# Substitutions in a minibinder against a short-chain alcohol dehydrogenase-like protein

The target was a short-chain alcohol dehydrogenase-like protein from Alphaproteobacteria.

Target sequence: MNKELFDFTGKRVLVTGGSRGLGLEIAKAFSFAGANVVISGRNAEALNEIQTEQQDRGLMLRVLAADLIDEAEALAFKSSELLGGLDILVHAAGVRDRRGTLDMSPADFSAIVDVNLAAAYRLARAALPLLQRSQSGRLIFVTSIAASIARAPDPAYTAAKGGLSALTRSLAVEFGAENLTVNSIAPGWFATEPNQLLADDPKVQDFVHMRIPLKRWGRPEELAPAALFLASPAASFVNGATVTVDGGMSAQM

Starting binder sequence: SKQEAEALARLAELQAQIDDIISKFVYFAGREQSNGEMPPDHWAELMEALDEFFEVVEARRRRLQ

This is the structural model for those sequences.
């Protein structure tokens, strides 16, 4: 019986999309809980700046720059080498292109799907054998409530995140074991730094007060508990699930 | 009443429009396509939709007192 649900001492964690926003908050939460954490992103300089900032605050985050289009396999391998193995992968990287169907060429659509879905598959494929060696391996995809509800126009992001939700279920069935689970987190609206102009606007705040049952934007750190929960060895019967963290926004239908 | 039904229908339309505009520019992971600012024409559209949304809400509130 586990005595500490959120003690990750000695766990070896890779967080993609970890240089900013929700991915960074997840990485910090694992590090604070005792894990050895690697964050990845495309920009090596930005990663080094984050590493320095967090070390000044007493958190050790290791960094590996990688372009997931071409380097997903190498990222999984290098992370495992650096950490001495891999227990937890949180995949939070992604892009969004908000053009409508008639303004987005088939090639542009395919490129967004490649970044948000196919790259996730390539990374998972490389990481799963490593996670299978763990006593409590965990693969966690960060999707979006866009995976289950849609607003026009957003065809590429909606398709990719819906596909990522389906991939979660498929991998959970194929690879789920006593020592390995596969799950997703679906965030709603969080007041991350890029969203701050929207989050601070008084008219937007009034709308959010009516629109979201909890009457506010989520704070970035409020997503991390879902990641820690799904990654906990105690959550060994949670497999193929999606945890929605949106203040009740999508439950109102 | 017909007036109440029309108000509720318009609020649903405006809510969907507002949700759509905000959702397009909400970021939560990795590098995003935009610099975190909504373009001026989208911002104007958002403010106009919010203004009408609250105008309908307030008119409805007055009728239901």
């Amino acid at each position: 019986m586990n005595k500490e649900l959120f003690d990750f001492t000695g766990k070896r964690v890779l967080v993609t999309g970890g240089s900013r926003g929700l991915g960074l908050e997840i990485a910090k939460a694992f590090s604070f809980a005792g894990a050895n954490v690697v964050i990845s992103g495309r920009n090596a300089e930005a990663l080094n700046e984050i590493q320095t900032e967090q070390q000044d605050r007493g958190l050790m985050l290791r960094v590996l720059a990688a372009d997931l289009i071409d380097e997903a396999e190498a990222l999984a391998f290098k992370s495992s080498e650096l950490l001495g193995g891999l227990d937890i992968l949180v995949h939070a990287a992604g892009v969004r292109d908000r053009r409508g169907t008639l303004d987005m060429s088939p090639a542009d659509f395919s490129a967004i799907v490649d970044v948000n879905l196919a790259a996730a598959y390539r990374l998972a494929r490389a990481a799963l054998p490593l996670l299978q060696r763990s006593q409590s391996g965990r693969l966690i995809f960060v999707t979006s409530i866009a995976a289950s509800i849609a607003r026009a126009p957003d065809p590429a992001y909606t398709a990719a995140k819906g596909g990522l939700s389906a991939l979660t279920r498929s991998l959970a069935v194929e690879f789920g074991a006593e020592n390995l689970t596969v799950n997703s987190i679906a965030p709603g609206w969080f007041a991350t730094e890029p969203n701050q102009l929207l989050a601070d606007d008084p008219k937007v705040q009034d709308f959010v007060h009516m629109r979201i049952p909890l009457k506010r934007w989520g704070r970035p750190e409020e997503l991390a508990p879902a990641a820690l929960f799904l990654a906990s060895p105690a959550a060994s019967f949670v497999n193929g699930a999606t945890v929605t963290v949106d203040g009740g926004m999508s439950a109102q239908m | 009443s017909k007036q109440e039904a029309e108000a509720l229908a318009r609020l649903a339309e405006l809510q969907a429009q507002i949700d759509d505009i905000i959702s397009k520019f909400v970021y939560f992971a990795g590098r995003e396509q935009s610099n975190g600012e909504m373009p001026p024409d989208h911002w104007a559209e958002l403010m106009e939709a919010l203004d009408e949304f609250f105008e309908v809400v307030e008119a409805r509130r007055r009728r239901l007192q």

All structures and binding effects described here were predicted by computation, and none was measured.

## Y27S + E32L

Binder Y27, in helix 1, lay against target P194 and formed a backbone hydrogen bond to N195, while loop residue E32 grazed target G94. Replacing both was predicted to diminish binding sharply. The candidate could not be placed reliably on the target, and neither substitution could be singled out.

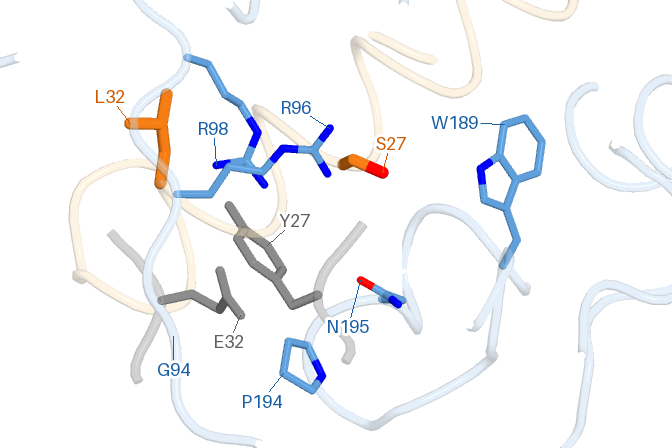
Y27S + E32L overlaid on the earlier pose near target G94, P194 and N195, with old side chains gray, new ones orange and target residues blue. In every panel, a dashed line is a polar contact in that particular model; a bond that most other predictions lack is treated as absent in the text.

## W43A

In helix 2, binder W43 rested on target L198 and D201. With alanine there, the candidate was far less likely to bind, by the model. No dependable complex emerged, suggesting that a methyl group could not replace the broad packing surface of the indole ring.

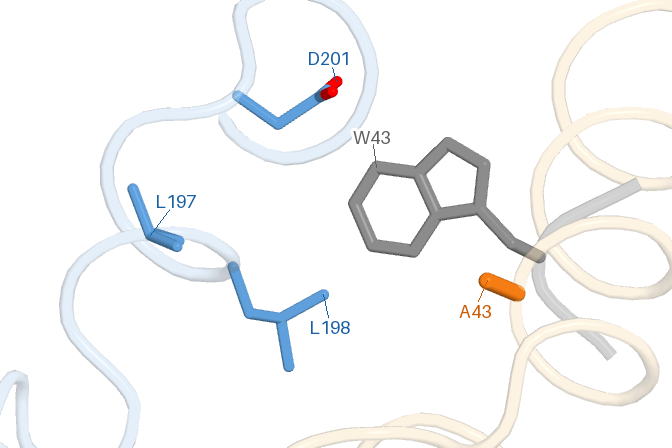
W43A beside target L197, L198 and D201.

## A29E

Binder A29, in helix 1, made only slight contact with target A92. Glutamate was predicted to be neutral and was not kept. It met target A93 and G94 and formed a salt bridge with K161. Two other changes may have offset this: binder R31 approached the similarly charged target R42, and binder M47 left target D201.

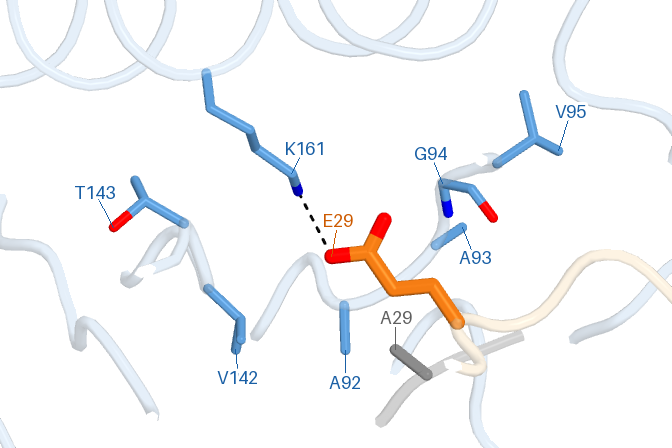
A29E near target A92, A93, G94 and K161.

## V26L + E37K

Binder V26, in helix 1, sat against target W189 and W217, whereas loop residue E37 had no lasting partner. The pair was predicted to be strongly deleterious. Without a reliable structure, the effect of a larger side chain could not be separated from that of the charge reversal.

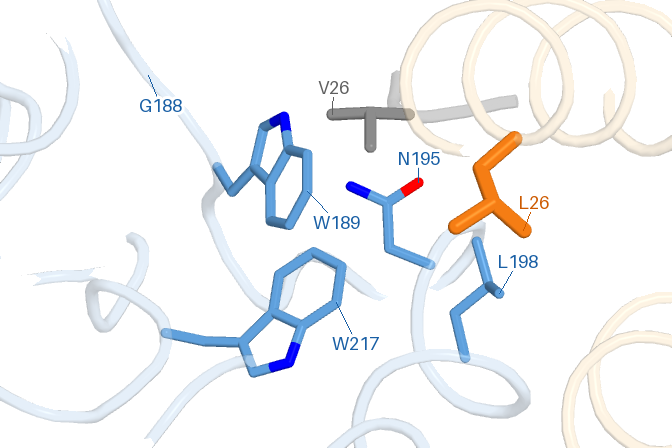
V26L overlaid on the earlier pose beside target W189 and W217.

## F25G

This substitution removed a helix 1 ring that lay against target R98. Predicted binding fell steeply, and the model found no convincing placement. Glycine offers no side chain for packing and tends to destabilize helices, so either effect could have contributed.

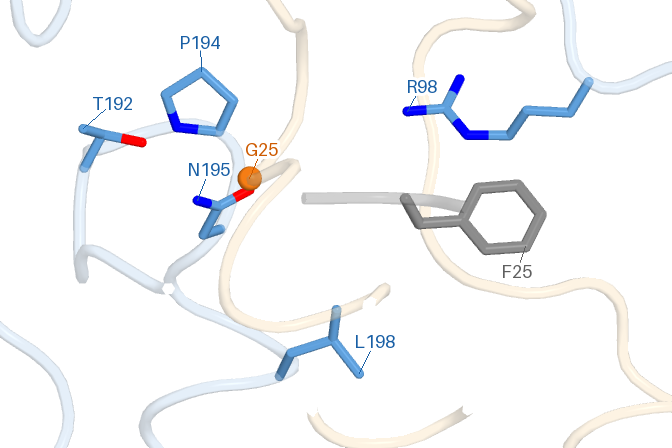
F25G overlaid on the earlier pose near target R98, N195 and L198.

## Y27V + F54K

Binder Y27 contacted target P194 and N195, and F54, in helix 2, covered target D206, F207 and M210. The model rated the double substitution much less likely to bind and gave no trustworthy complex. A charged lysine plausibly suited the nonpolar F207 and M210 poorly, although its effect was not isolated.

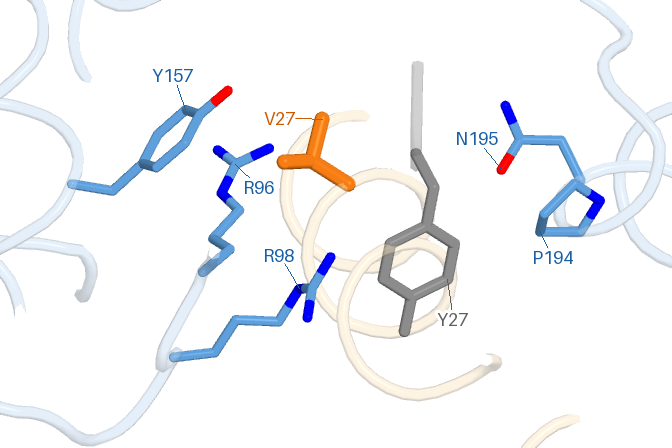
Y27V overlaid on the earlier pose near target Y157, P194 and N195.

## D20G + I22M

In helix 1, binder D20 touched target R151, and I22 nestled among target W189, L198 and F207. Together the substitutions were predicted to diminish binding, so the starting sequence remained the working design. G20 only brushed target R151 and A152, while M22 kept target W189 and L198 but exchanged F207 for V204 and W217. Lost packing or a more flexible helix may have been responsible.

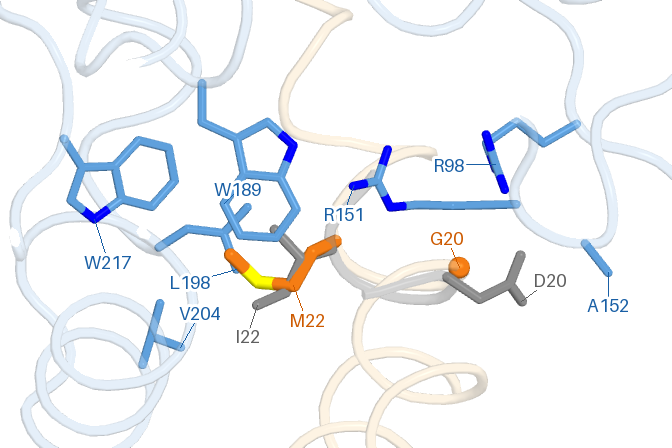
D20G + I22M among target R151, W189, L198 and W217.

## Y27E

Here binder Y27, the neighbor of target P194 and N195, was replaced alone. Glutamate was predicted to boost binding, and this candidate became the working design. E27 engaged a different site, packing against target S144 and Y157 and hydrogen bonding to both. Its slimmer side chain probably fitted there more readily than tyrosine, with a carboxylate suited to the two hydroxyl groups.

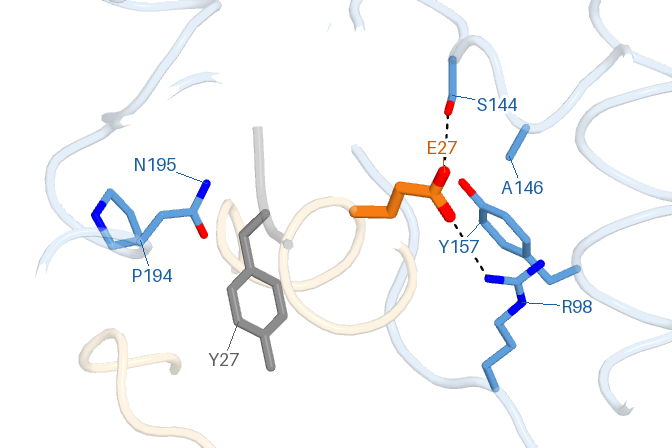
Y27E with target S144, Y157, P194 and N195.

## K24A + R31T

Binder K24, in helix 1, lay against target R98 and D154, and loop residue R31 skimmed target R20 and V95. The pair was predicted to be beneficial and was carried forward. A24 packed against target R96 and R98, T31 made a backbone hydrogen bond to target R20, and binder E45 gained a salt bridge with target R98. Removing positive charges near these arginines likely eased repulsion, though each substitution's share was unknown.

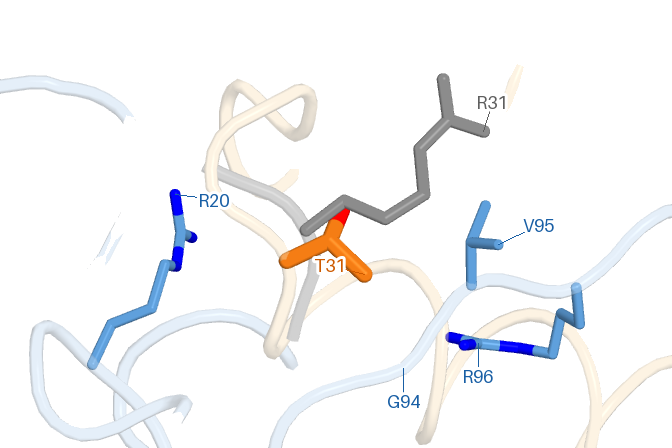
R31T near target R20 and V95.

## V26L + E27V

Binder V26 touched target W217, while E27 hydrogen bonded to target S144 and Y157. Predicted binding was about unchanged, and the working design stood. L26 reached target W189, N195 and W217, and V27 lay against target V95, R96 and Y157. Added packing may have compensated for the lost hydrogen bonds. This tolerance cast suspicion on E37K and F54K in the earlier pairs, although the surrounding sequence had since changed.

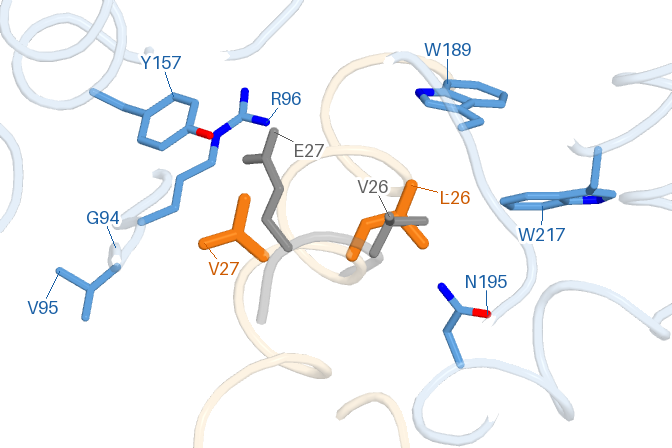
V26L + E27V among target V95, Y157, W189 and W217.

## I22Q + L50V

Binder I22 now contacted target W189 and W217, and L50, in helix 2, fitted against target K203, V204 and F207. This candidate was far less likely to bind, by the model, and its position on the target was uncertain. A polar amide at 22, a shorter side chain at 50, or both probably disrupted hydrophobic packing.

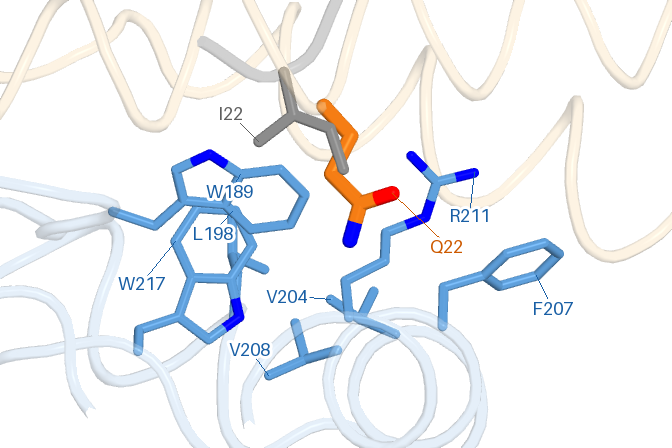
I22Q near target W189, F207 and W217.

## D19W + V26N

In helix 1, binder D19 touched target W189 and formed a salt bridge with R211, while V26 rested on target W217. The substitutions were predicted to be highly deleterious. W19 spread over target I145, I149, R151, W189 and M249, and N26 hydrogen bonded to target N195 and the backbone of G188 and F190. However, the salt bridge disappeared, and binder T31 and E32 lost their links to target R20 and N43. These losses, or the cost of burying an amide, may have outweighed the new contacts.

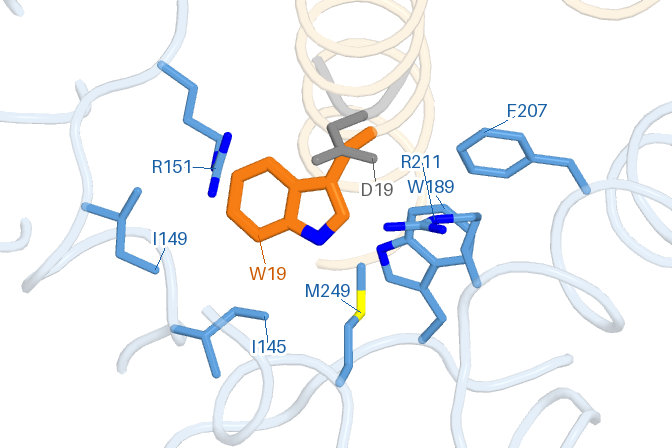
D19W among target I145, R151, W189, R211 and M249.

## E45W

Binder E45, in helix 2, formed a salt bridge with target R98. Tryptophan made little difference to predicted binding and was not adopted. W45 found no stable partner, suggesting that the bridge was dispensable or was offset by new packing of binder D20 and Q33 against target R151 and V95.

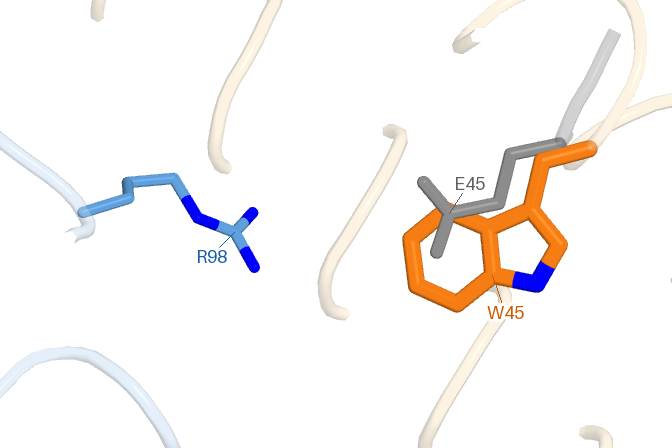
E45W with target R98.

## Q33D + H42D

Binder loop residue Q33 lightly touched target R42, and binder H42, in helix 2, had no persistent contact. The two aspartates were predicted to boost binding and entered the working design. D33 formed a salt bridge with target R42, and D42 formed another with target R98. Better charge complementarity was the likely reason, with neither substitution tested alone.

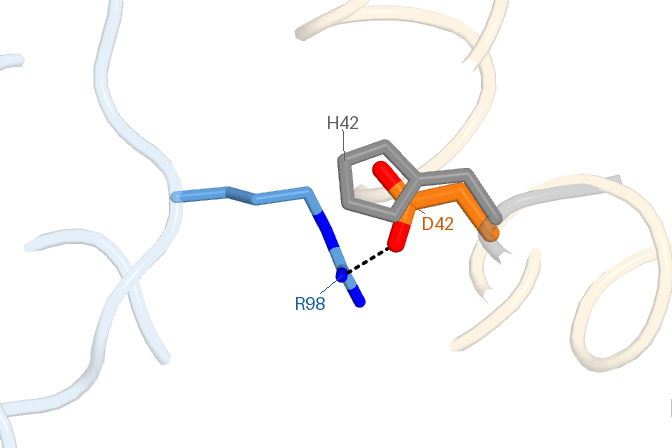
H42D with target R98.

## L50W

This candidate enlarged binder L50, which sat against target K203, V204 and F207. Tryptophan was predicted to diminish binding greatly, and no credible complex was obtained. The ring was probably too bulky for the space against this target helix.

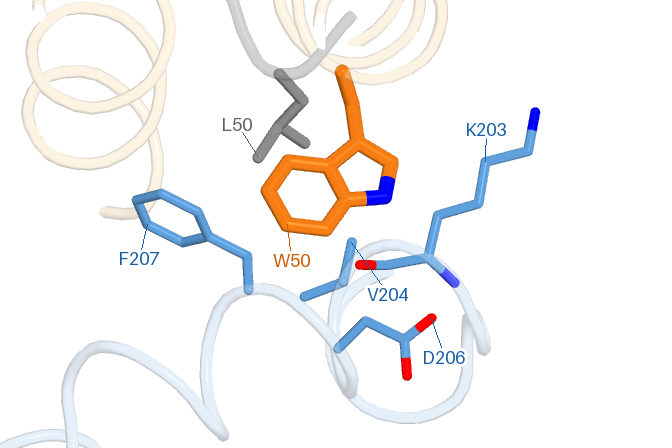
L50W beside target K203, V204 and F207.

## I18L + A29T

In helix 1, binder I18 touched target F207, while A29 now lay against target P194 and N195 and made a backbone hydrogen bond to R20. By the model, the candidate was less likely to bind, and it was set aside. Both new residues kept the same partners. Apart from packing shifts at binder D19 and I22, little changed, so the contacts did not explain the decline.

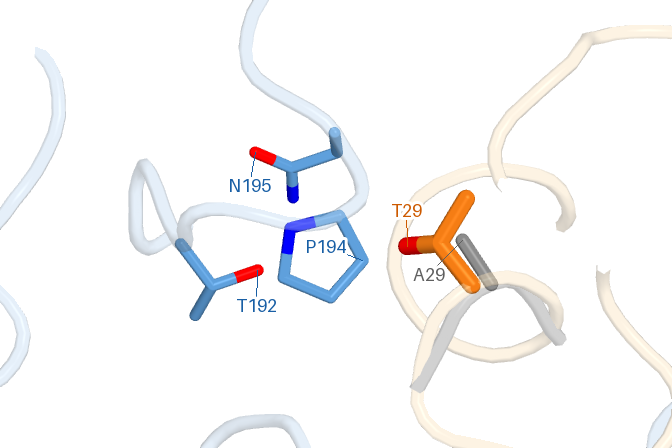
A29T near target T192, P194 and N195.

## S23M + E27T

Binder S23, in helix 1, hydrogen bonded to target W189 and made a backbone hydrogen bond to R96. Binder E27 touched target R96 and hydrogen bonded to Y157. The pair was predicted to be deleterious and was not retained. M23 packed among target I145, A146, G188 and W189, and T27 hydrogen bonded to target S144 and Y157. Losing the serine's hydrogen bonds, along with that between binder A29 and target R20, may have caused the drop.

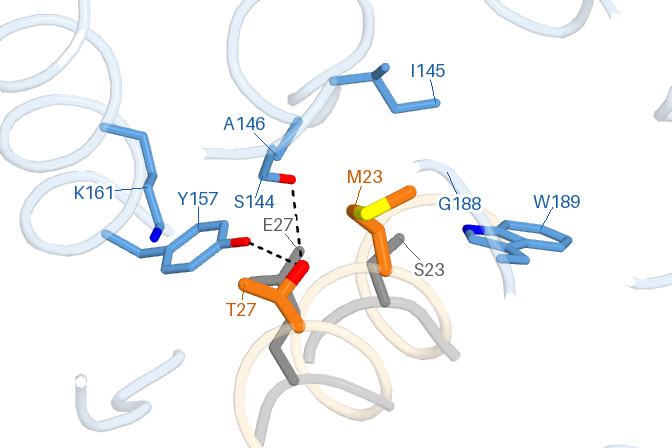
S23M + E27T among target S144, I145, Y157 and W189.

## Final design: K24A + Y27E + R31T + Q33D + H42D

The best design overall carried five substitutions. By the model, it was far more likely to bind than the starting design, and its interface was predicted with confidence.

Final binder sequence: SKQEAEALARLAELQAQIDDIISAFVEFAGTEDSNGEMPPDDWAELMEALDEFFEVVEARRRRLQ

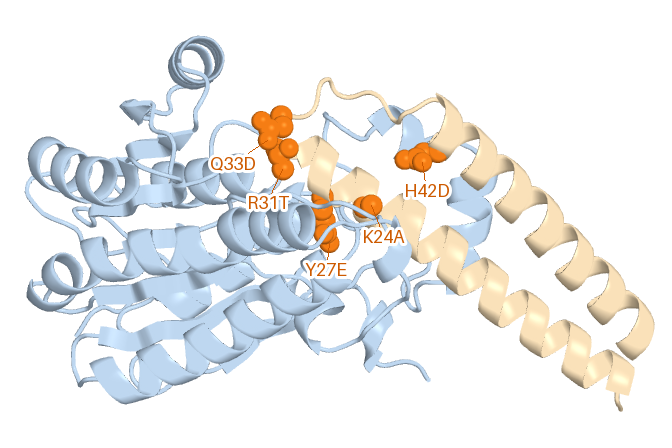
The whole final complex, with the target pale blue, the binder pale orange and side chains that differ from the start as orange spheres.

The predictions favored a closely fitted hydrophobic face. Binder I22 and V26 met target W189 and W217, and the rings of binder F25 and W43 lay against target L198. Binder I18, L50, F53 and F54 gathered around target F207. Single substitutions supported large side chains at 25 and 43, and leucine over tryptophan at 50.

Around this face, the model preferred a less positive binder opposite the target's arginines, with aspartates at 33 and 42 and small uncharged residues at 24 and 31, each tested as a pair. Position 27 favored a side chain smaller than tyrosine against target Y157: glutamate, or valine when accompanied by L26. Paired substitutions also gave tentative support for keeping binder D19 opposite target R211 and a small polar residue at 23.

The predictions argued against stripping the aromatic anchors or overfilling position 50 and, less directly, against polar residues at 22, 26 or 54. Extra contacts did not reliably improve predicted binding when existing ones were lost in exchange.